# Mutating an antibody Fv against ThiS

The target is the bacterial sulfur carrier protein ThiS.

Target sequence: MISLEVNGKAVQLEGPTPLLAYIEQLGVNPRTVAVEHNGEILERTAYASITLRDGDRVEIVRMVGGGGFL

Starting Fv, numbered sequentially along each chain: VH: QVQLVQSGAEVKKPGASVKVSCKASGYNFLDSFIHWVRQAPGQGLEWMGYIIIRIGLKEYNQKFKDRVTMTRDTSTSTVYMELSSLRSEDTAVYYCARTDSEDPGIRYWGQGTLVTVSS VL: DVVMTQSPLSLPVTLGQPASISCRSSQSLVDDDGNNLLHWFQQRPGQSPRRLIYKASNRSSGVPDRFSGSGSGTDFTLKISRVEAEDVGVYYCSQNVQTPYTFGGGTKVEIK

This is the structural model for those sequences.
């Protein structure tokens, strides 16, 4: 079990979880979100390299429209 | 009941800066994108950029990138747009506008702030 | 940038008659989910813009059913089935498929 904070709320997961897998579990297209991971705003190309771990703080914001080259 | 209330009209000289405020109420401030859109007298609408309130991420229209700054103050539910190096062609009504996290596009608009740039 | 071209620029209409406004984009407005990110706004004289239609064909809450939107890809139409006096104003299409977000040049609807 790992504990992390997502959008200001406590979340428990069975273990370290790839960011893209977590976003897909939410039923959201990863191309439609902006992500801040541990204080760093991620470029979309970085999503595939991020694994959510114990103690992480993540903000996931659904964008209802295209951003530029985020 | 969603409201966006903007600061009052301003008169500026060329070369000055202006900072327009937009106070939000009637919803959770963190669950929004705030856009700034301007309209020169008798002209159409021009998007200047937005700020994602939850994370402070900003995306500016490249036309204004070197002169515009958007900030937010979550403790007062207020967004600011500052435009520097003003020119006469910057004379316009400046609107703040809100996109909901789940509703596409701009939906709610402030009342507008007239900024007049004259020598 | 995505260029949005509206026609006509001025549309004098007779009360009770239909009106039609065209919006054409320089590239497809379809997003990764298959939605047309094309929206219509009405600006009455002296007022802020008001959203009428979102995602090409969906009427916003409180908008009369005489307003309808259609089209896909690059060609879109706003129709008013029976024009009323309160429909006077300027109508804008807009896209938010990519930044900078852009608007059409506007169509001024007047009662003749």
């Amino acid at each position: 079990m790992i504990s992390l904070e997502v959008n200001g709320k406590a979340v428990q997961l069975e273990g370290p979880t790839p960011l893209l897998a977590y976003i897909e579990q939410l039923g959201v297209n990863p191309r439609t979100v902006a992500v801040e991971h541990n204080g760093e705003i991620l470029e979309r190309t970085a999503y595939a390299s991020i694994t959510l771990r114990d103690g992480d703080r993540v903000e996931i914001v659904r964008m209802v429209g295209g951003g530029g080259f985020l | 009941q969603v409201q966006l209330v903007q600061s009052g009209a301003e008169v500026k000289k060329p070369g000055a800066s202006v900072k327009v405020s937009c106070k939000a109420s009637g919803y959770n401030f963190l669950d929004s994108f705030i856009h700034w859109v301007r309209q020169a007298p008798g002209q159409g609408l021009e998007w200047m950029g937005y700020i994602i309130i939850r994370i402070g991420l900003k995306e500016y229209n490249q036309k204004f990138k070197d002169r515009v700054t958007m900030t937010r103050d979550t403790s007062t539910s207020t967004v600011y747009m500052e435009l520097s190096s003003l020119r006469s062609e910057d004379t316009a009504v400046y609107y703040c506008a809100r996109t909901d996290s789940e509703d596409p596009g701009i939906r709610y608009w402030g009342q507008g702030t007239l900024v007049t740039v004259s020598s | 940038d995505v260029v949005m071209t509206q026609s006509p620029l001025s549309l004098p209409v007779t009360l009770g008659q239909p009106a039609s406004i065209s919006c054409r984009s320089s590239q497809s407005l379809v997003d990764d989910d298959g939605n047309n990110l094309l929206h219509w706004f009405q600006q009455r004289p002296g007022q802020s813009p008001r959203r009428l239609i979102y995602k090409a064909s969906n009427r916003s809450s409180g908008v009369p059913d005489r307003f309808s939107g259609s089209g896909s890809g690059t060609d879109f139409t706003l129709k008013i089935s029976r024009v009323e006096a309160e429909d006077v104003g300027v109508y804008y299409c807009s896209q938010n498929v990519q930044t900078p977000y852009t608007f059409g040049g506007g169509t001024k609807v007047e009662i003749k």

All structures and binding outcomes here are predicted, and none comes from an experiment.

## CDR-H1, CDR-H2 and CDR-L1

The first step mutates heavy-chain I to E at position 52 and R to H at position 54, plus light-chain D to W at position 32. The result ranks lower than the starting Fv, which remains the template, the best design so far. Heavy-chain E52 keeps target V61 but loses M63, and a carboxylate probably suits that nonpolar patch poorly. Heavy-chain H54 reduces a salt bridge with target E59 to a hydrogen bond, while light-chain W32 gives up a salt bridge with target R31.

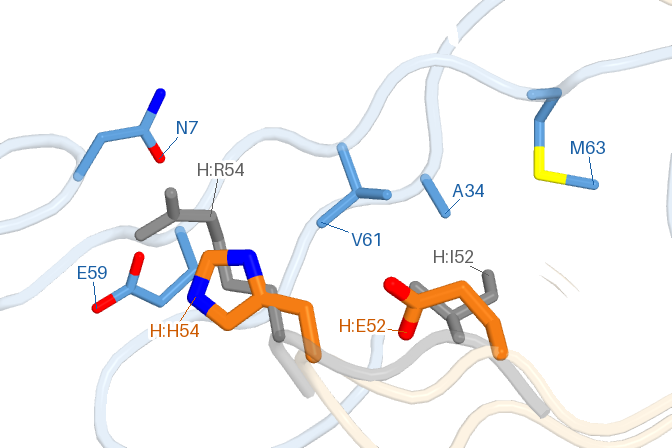
Heavy-chain R54H and I52E near target E59, V61 and M63, with old side chains gray, new ones orange and target residues blue. Here and below, any dashes link polar atoms that lie close in one sampled model; only those that persist from model to model count as bonds in the text.

Next come heavy-chain F to Y at position 33 and light-chain D to L at position 32, a pair disfavored by the calculation. Heavy-chain Y33 leaves target V61 and M63 for V64, F69 and a hydrogen bond to the R62 backbone, and the Fv shifts. Uncharged light-chain L32 again forfeits the salt bridge to target R31.

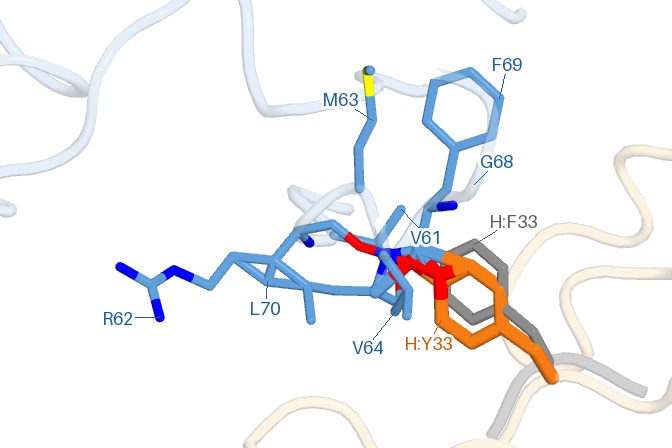
Heavy-chain F33Y with target residues V61 to V64 and F69.

## The target's glycine-rich tail

With heavy-chain S to R at position 101, light-chain V to Q at position 97 and light-chain Y to F at position 101, the modelled interface deteriorates. Neither the arginine nor the glutamine finds a lasting partner. Light-chain F101 lacks the hydroxyl that tyrosine could offer target G66, and that backbone hydrogen bond disappears.

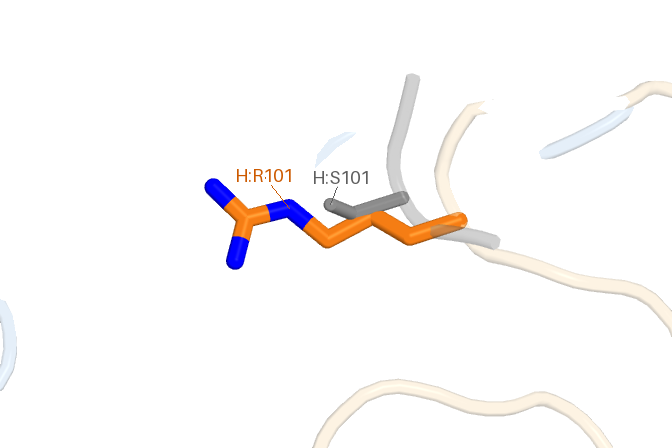
Heavy-chain S101R, with no target residue close enough to draw.

Three heavy-chain mutations follow: Y to N at position 50, S to R at position 101 and G to Y at position 105. Together they are expected to hurt. The new tyrosine reaches target G65, but the small, polar asparagine lets go of M63. The Fv moves, losing hydrogen bonds to the backbone of target V64 and G68.

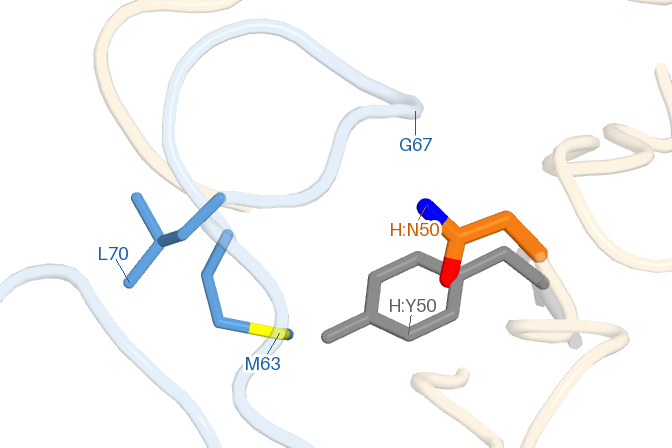
Heavy-chain Y50N near target M63, G67 and L70.

## CDR-H2 and the target's strands

Heavy-chain I to Q at position 55, made alone, is predicted to diminish binding sharply. Isoleucine lies against target E36 and E59, whereas the glutamine variant yields no reliable model of the complex. Although those neighbors are acidic, the site seems to need nonpolar contact, plausibly with their carbon stems.

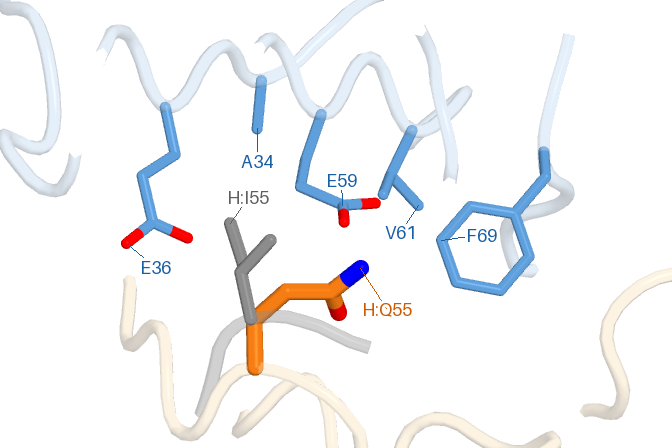
Heavy-chain I55Q among target A34, E36, E59 and V61.

Combining heavy-chain Y to D at position 50 with heavy-chain S to T at position 101 ranks lower. No dependable binding arrangement emerges. A charge beside nonpolar target M63 could be costly, but the threonine may share the blame.

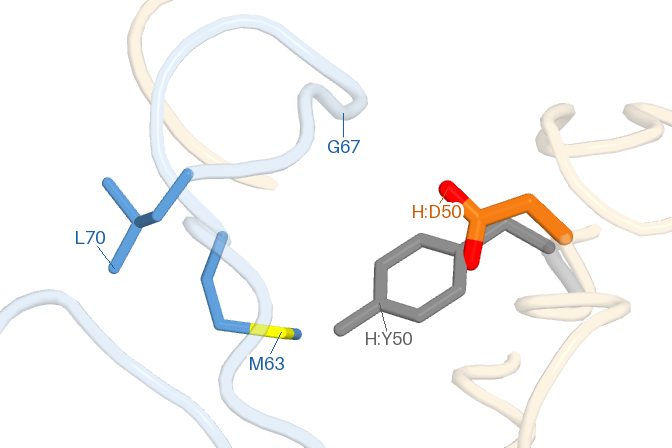
Heavy-chain Y50D near target M63, G67 and L70.

The next step, heavy-chain I to M at position 55 with light-chain Y to P at position 101, is disfavored. The flexible methionine spreads over target A34, V35 and V61 as well as E36 and E59. The proline, however, loses the hydrogen bond to target G66, and in the repositioned Fv heavy-chain F33 parts from target M63.

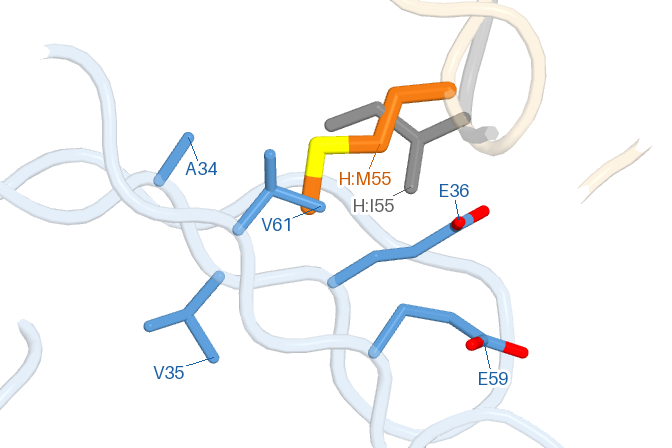
Heavy-chain I55M beside target A34, V35, E36, E59 and V61.

On changing heavy-chain L to R at position 30 and Y to L at position 50, the modelled interface improves, and this becomes the template. The arginine only brushes target E59, and the leucine, smaller than tyrosine but still nonpolar, only grazes M63. Light-chain V97 gains a backbone hydrogen bond with target G66 as light-chain N96 loses one to target V64. These exchanges do not clearly explain the gain.

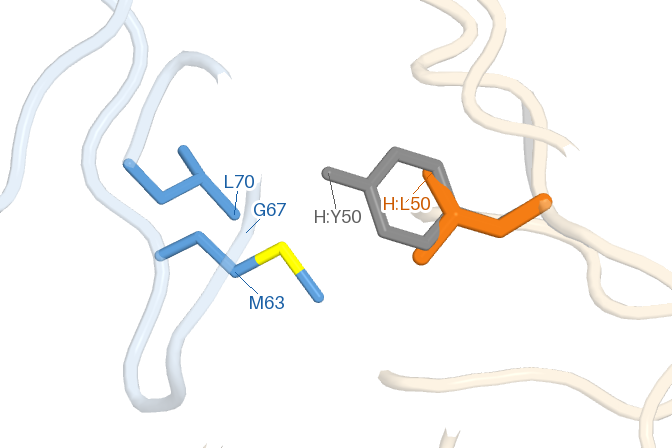
Heavy-chain Y50L near target M63, G67 and L70.

Heavy-chain L to K at position 57, heavy-chain D to E at position 100 and light-chain Q to H at position 98 are together predicted to boost binding. All are carried forward. Lysine preserves leucine's contacts with target I41 and F69, presumably through its long carbon chain, while the other two mutated residues hardly engage. Heavy-chain L50 now meets target F69, though hydrogen bonds to target G66 and G68 are lost. No single mutation can be credited.

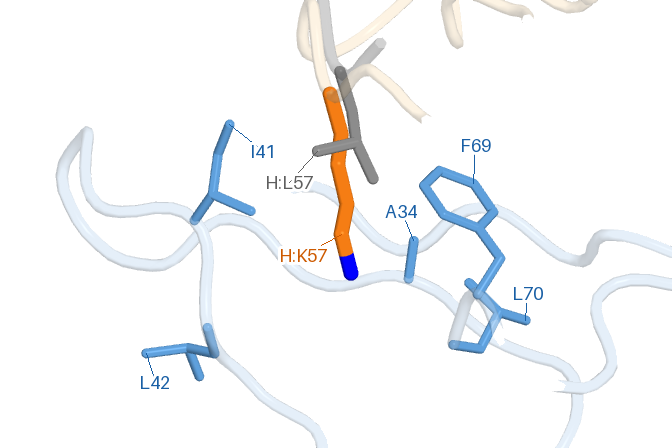
Heavy-chain L57K near target I41, L42 and F69.

Heavy-chain I to L at position 52 with light-chain N to D at position 96 ranks about level, so the template stays. Leucine touches target V61 and F69 just as its isomer does, and the aspartate settles against target G65. New hydrogen bonds to the backbone of target V64 and F69 bring no net advantage.

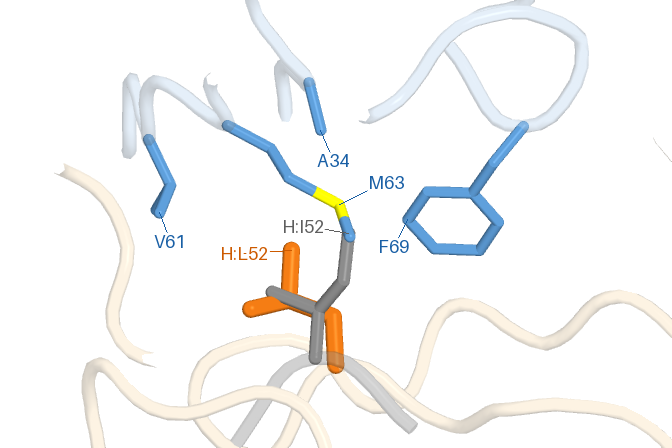
Heavy-chain I52L among target A34, V61, M63 and F69.

## CDR-H3, CDR-L1 and the target's R62 to V64 stretch

A lone mutation, heavy-chain I to F at position 106, is strongly favored by the calculation and joins the template. Neither side chain makes lasting contact with ThiS. Yet heavy-chain S101 now hydrogen-bonds to the backbone of target R62 and V64, and heavy-chain R54 reaches target N7. The larger ring may act indirectly, bracing CDR-H3 in a shape that fits the target.

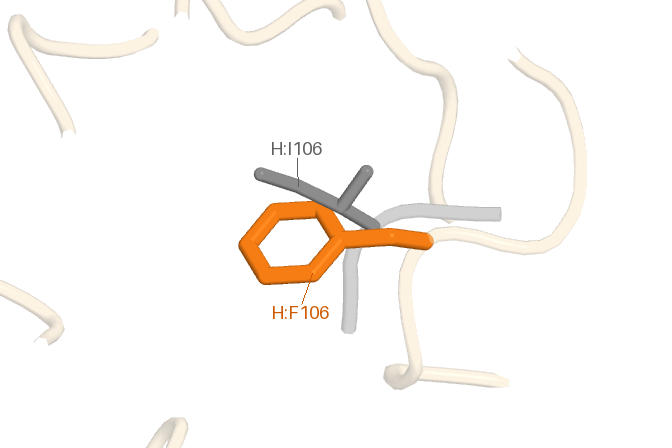
Heavy-chain I106F, with no target residue near enough to show.

Heavy-chain S to T at position 101 plus light-chain T to S at position 99 ranks far lower. Heavy-chain T101 keeps the hydrogen bond to target R62 but not the one to V64, and heavy-chain E102 loses its salt bridge with target R62. The added methyl may crowd the loop. Meanwhile light-chain S99, a methyl short, loses target F69.

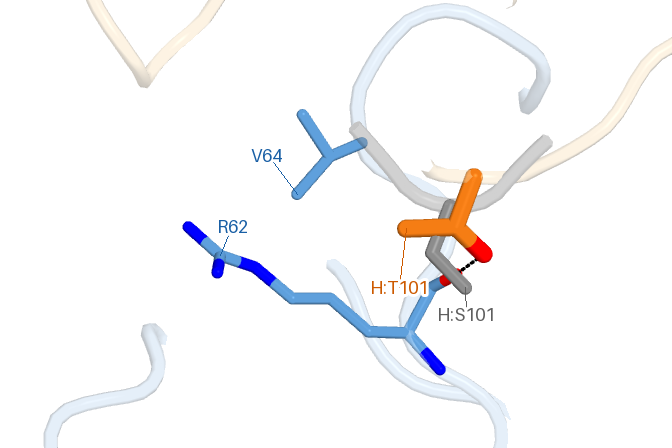
Heavy-chain S101T beside target R62 and V64.

After heavy-chain H to Y at position 35 and light-chain D to K at position 31, the modelled interface deteriorates badly. Both original residues only skim the target, around M63 to G65. With the bulkier ring and reversed charge the Fv is displaced, and heavy-chain S101 loses its hydrogen bond to target R62. Even lightly engaged positions may help set the alignment.

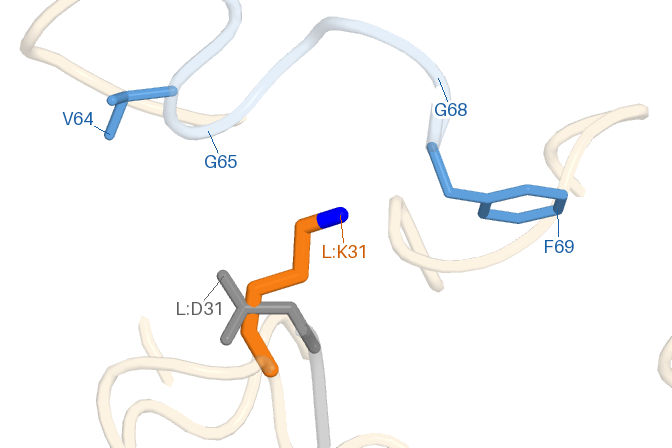
Light-chain D31K near target V64, G65, G68 and F69.

Heavy-chain R to A at position 54, heavy-chain S to N at position 101 and light-chain D to S at position 33 are expected to hurt greatly. Alanine cannot reproduce arginine's salt bridge to target E59 or its hydrogen bond to the N7 backbone. The asparagine loses the backbone pairing with target V64. Light-chain S33 surrenders a hydrogen bond to target N29 and a salt bridge to R62, and the Fv sits differently.

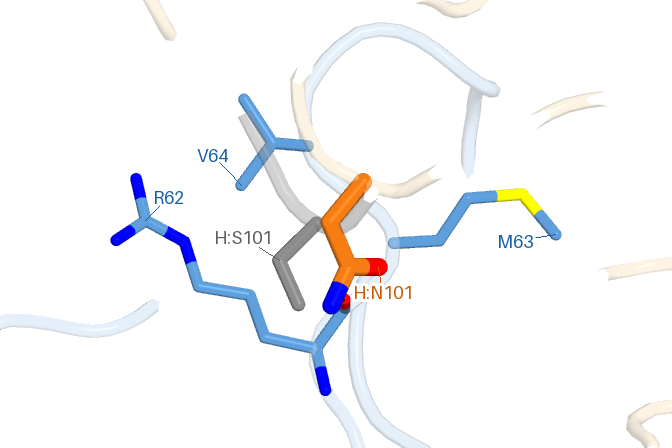
Heavy-chain S101N beside target R62, M63 and V64.

## Across the heavy-chain and light-chain loops

The calculation heavily disfavors heavy-chain I to L at position 55, heavy-chain P to A at position 104 and light-chain N to L at position 96. Heavy-chain L55 gains target V61 but loses E36 and I41, suggesting that shape matters here as well as hydrophobicity. The other two positions keep their contacts, although alanine may loosen a loop that proline stiffens.

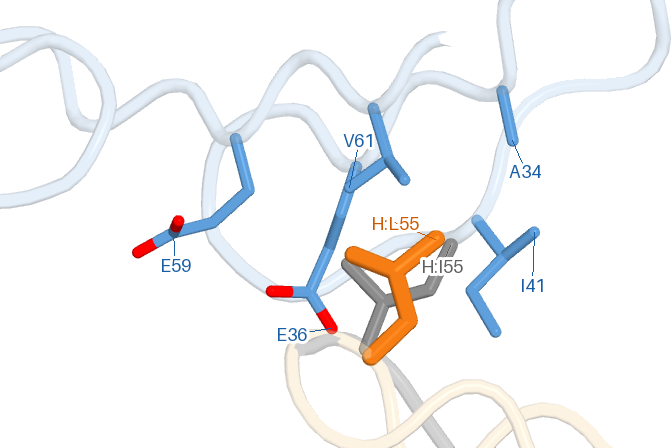
Heavy-chain I55L among target A34, E36, I41, E59 and V61.

Heavy-chain S to T at position 101 returns, with light-chain S to D at position 60 and light-chain Y to Q at position 101. Predicted binding falls steeply. The threonine again lacks the backbone bond to target V64. Light-chain position 60 remains away from the target, while light-chain Q101 loses tyrosine's faint contacts with target M63, G65 and F69.

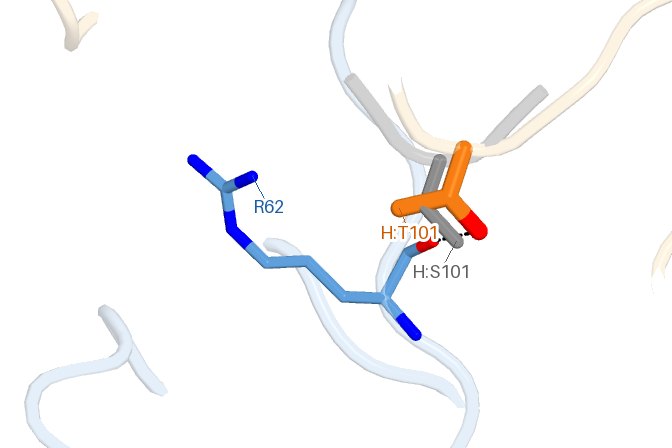
Heavy-chain S101T beside target R62.

Changing heavy-chain L to Y at position 50, T to S at position 99 and E to D at position 102 ranks much lower. The restored tyrosine trades target F69 for M63, and the serine, like the threonine before it, stays out of contact. Aspartate keeps the charge but loses the salt bridge to target R62, probably because it is too short.

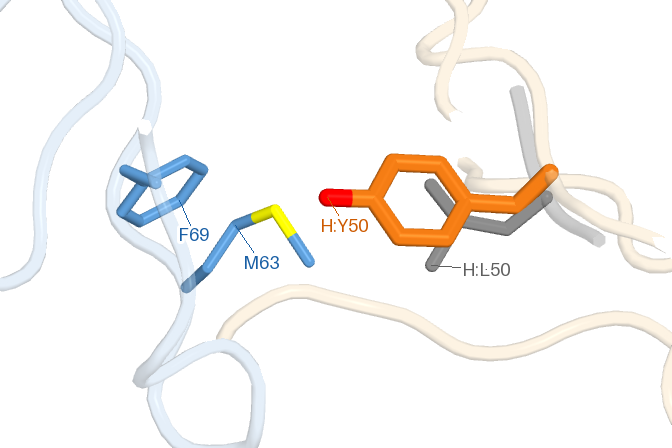
Heavy-chain L50Y with target M63 and F69.

Heavy-chain R to G at position 30 with heavy-chain S to P at position 101 is predicted to diminish binding substantially. Neither residue at position 30 holds the target. Proline has no hydroxyl or backbone NH to donate, and serine's hydrogen bonds to target R62 and V64 vanish.

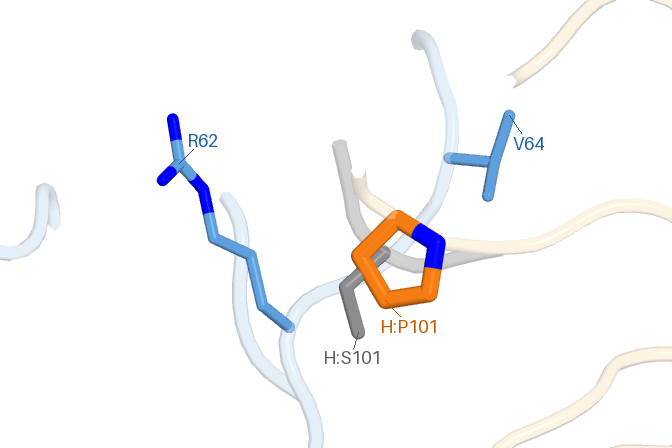
Heavy-chain S101P beside target R62 and V64.

## What ThiS asks of a binder

The best design carries heavy-chain R30, L50, K57, E100 and F106 with light-chain H98. It ranks far higher than the starting Fv, and its interface is predicted with confidence.

Final Fv: VH: QVQLVQSGAEVKKPGASVKVSCKASGYNFRDSFIHWVRQAPGQGLEWMGLIIIRIGKKEYNQKFKDRVTMTRDTSTSTVYMELSSLRSEDTAVYYCARTESEDPGFRYWGQGTLVTVSS VL: DVVMTQSPLSLPVTLGQPASISCRSSQSLVDDDGNNLLHWFQQRPGQSPRRLIYKASNRSSGVPDRFSGSGSGTDFTLKISRVEAEDVGVYYCSQNVHTPYTFGGGTKVEIK

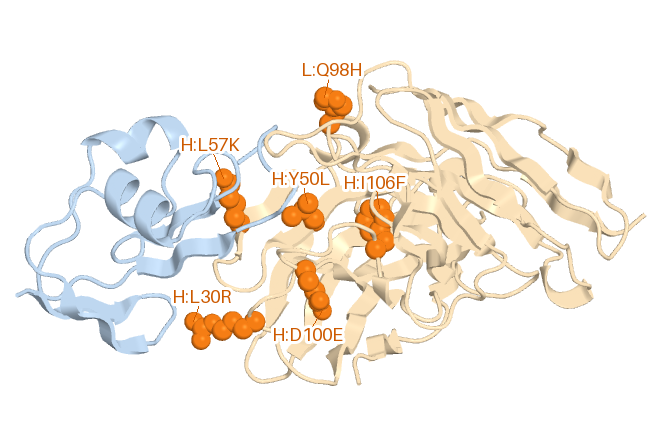
The final complex, with ThiS pale blue, the Fv pale orange and side chains that differ from the start as orange spheres.

The predictions favor nonpolar cover for the target's strands: heavy-chain F33 on target V61 and M63, heavy-chain I52 on V61, and heavy-chain I55 across A34, E36, I41 and E59. Target F69 rests against heavy-chain L50 and E59 and light-chain T99, while target V64 meets heavy-chain P104 and light-chain L37.

They also favor complementary charges with enough reach: heavy-chain R54 for target E59, light-chain D32 for target R31, and heavy-chain E102 and light-chain D33 for target R62. In CDR-H3, the small heavy-chain S101 bonds to the backbone of target R62 and V64, apparently supported by F106 from outside the interface.

The calculations argue against glutamine at heavy-chain position 55. More tentatively, because these mutations come in groups, they discourage replacing heavy-chain S101 or light-chain Y101, putting small polar residues at heavy-chain position 50, and removing or shortening the salt-bridging side chains.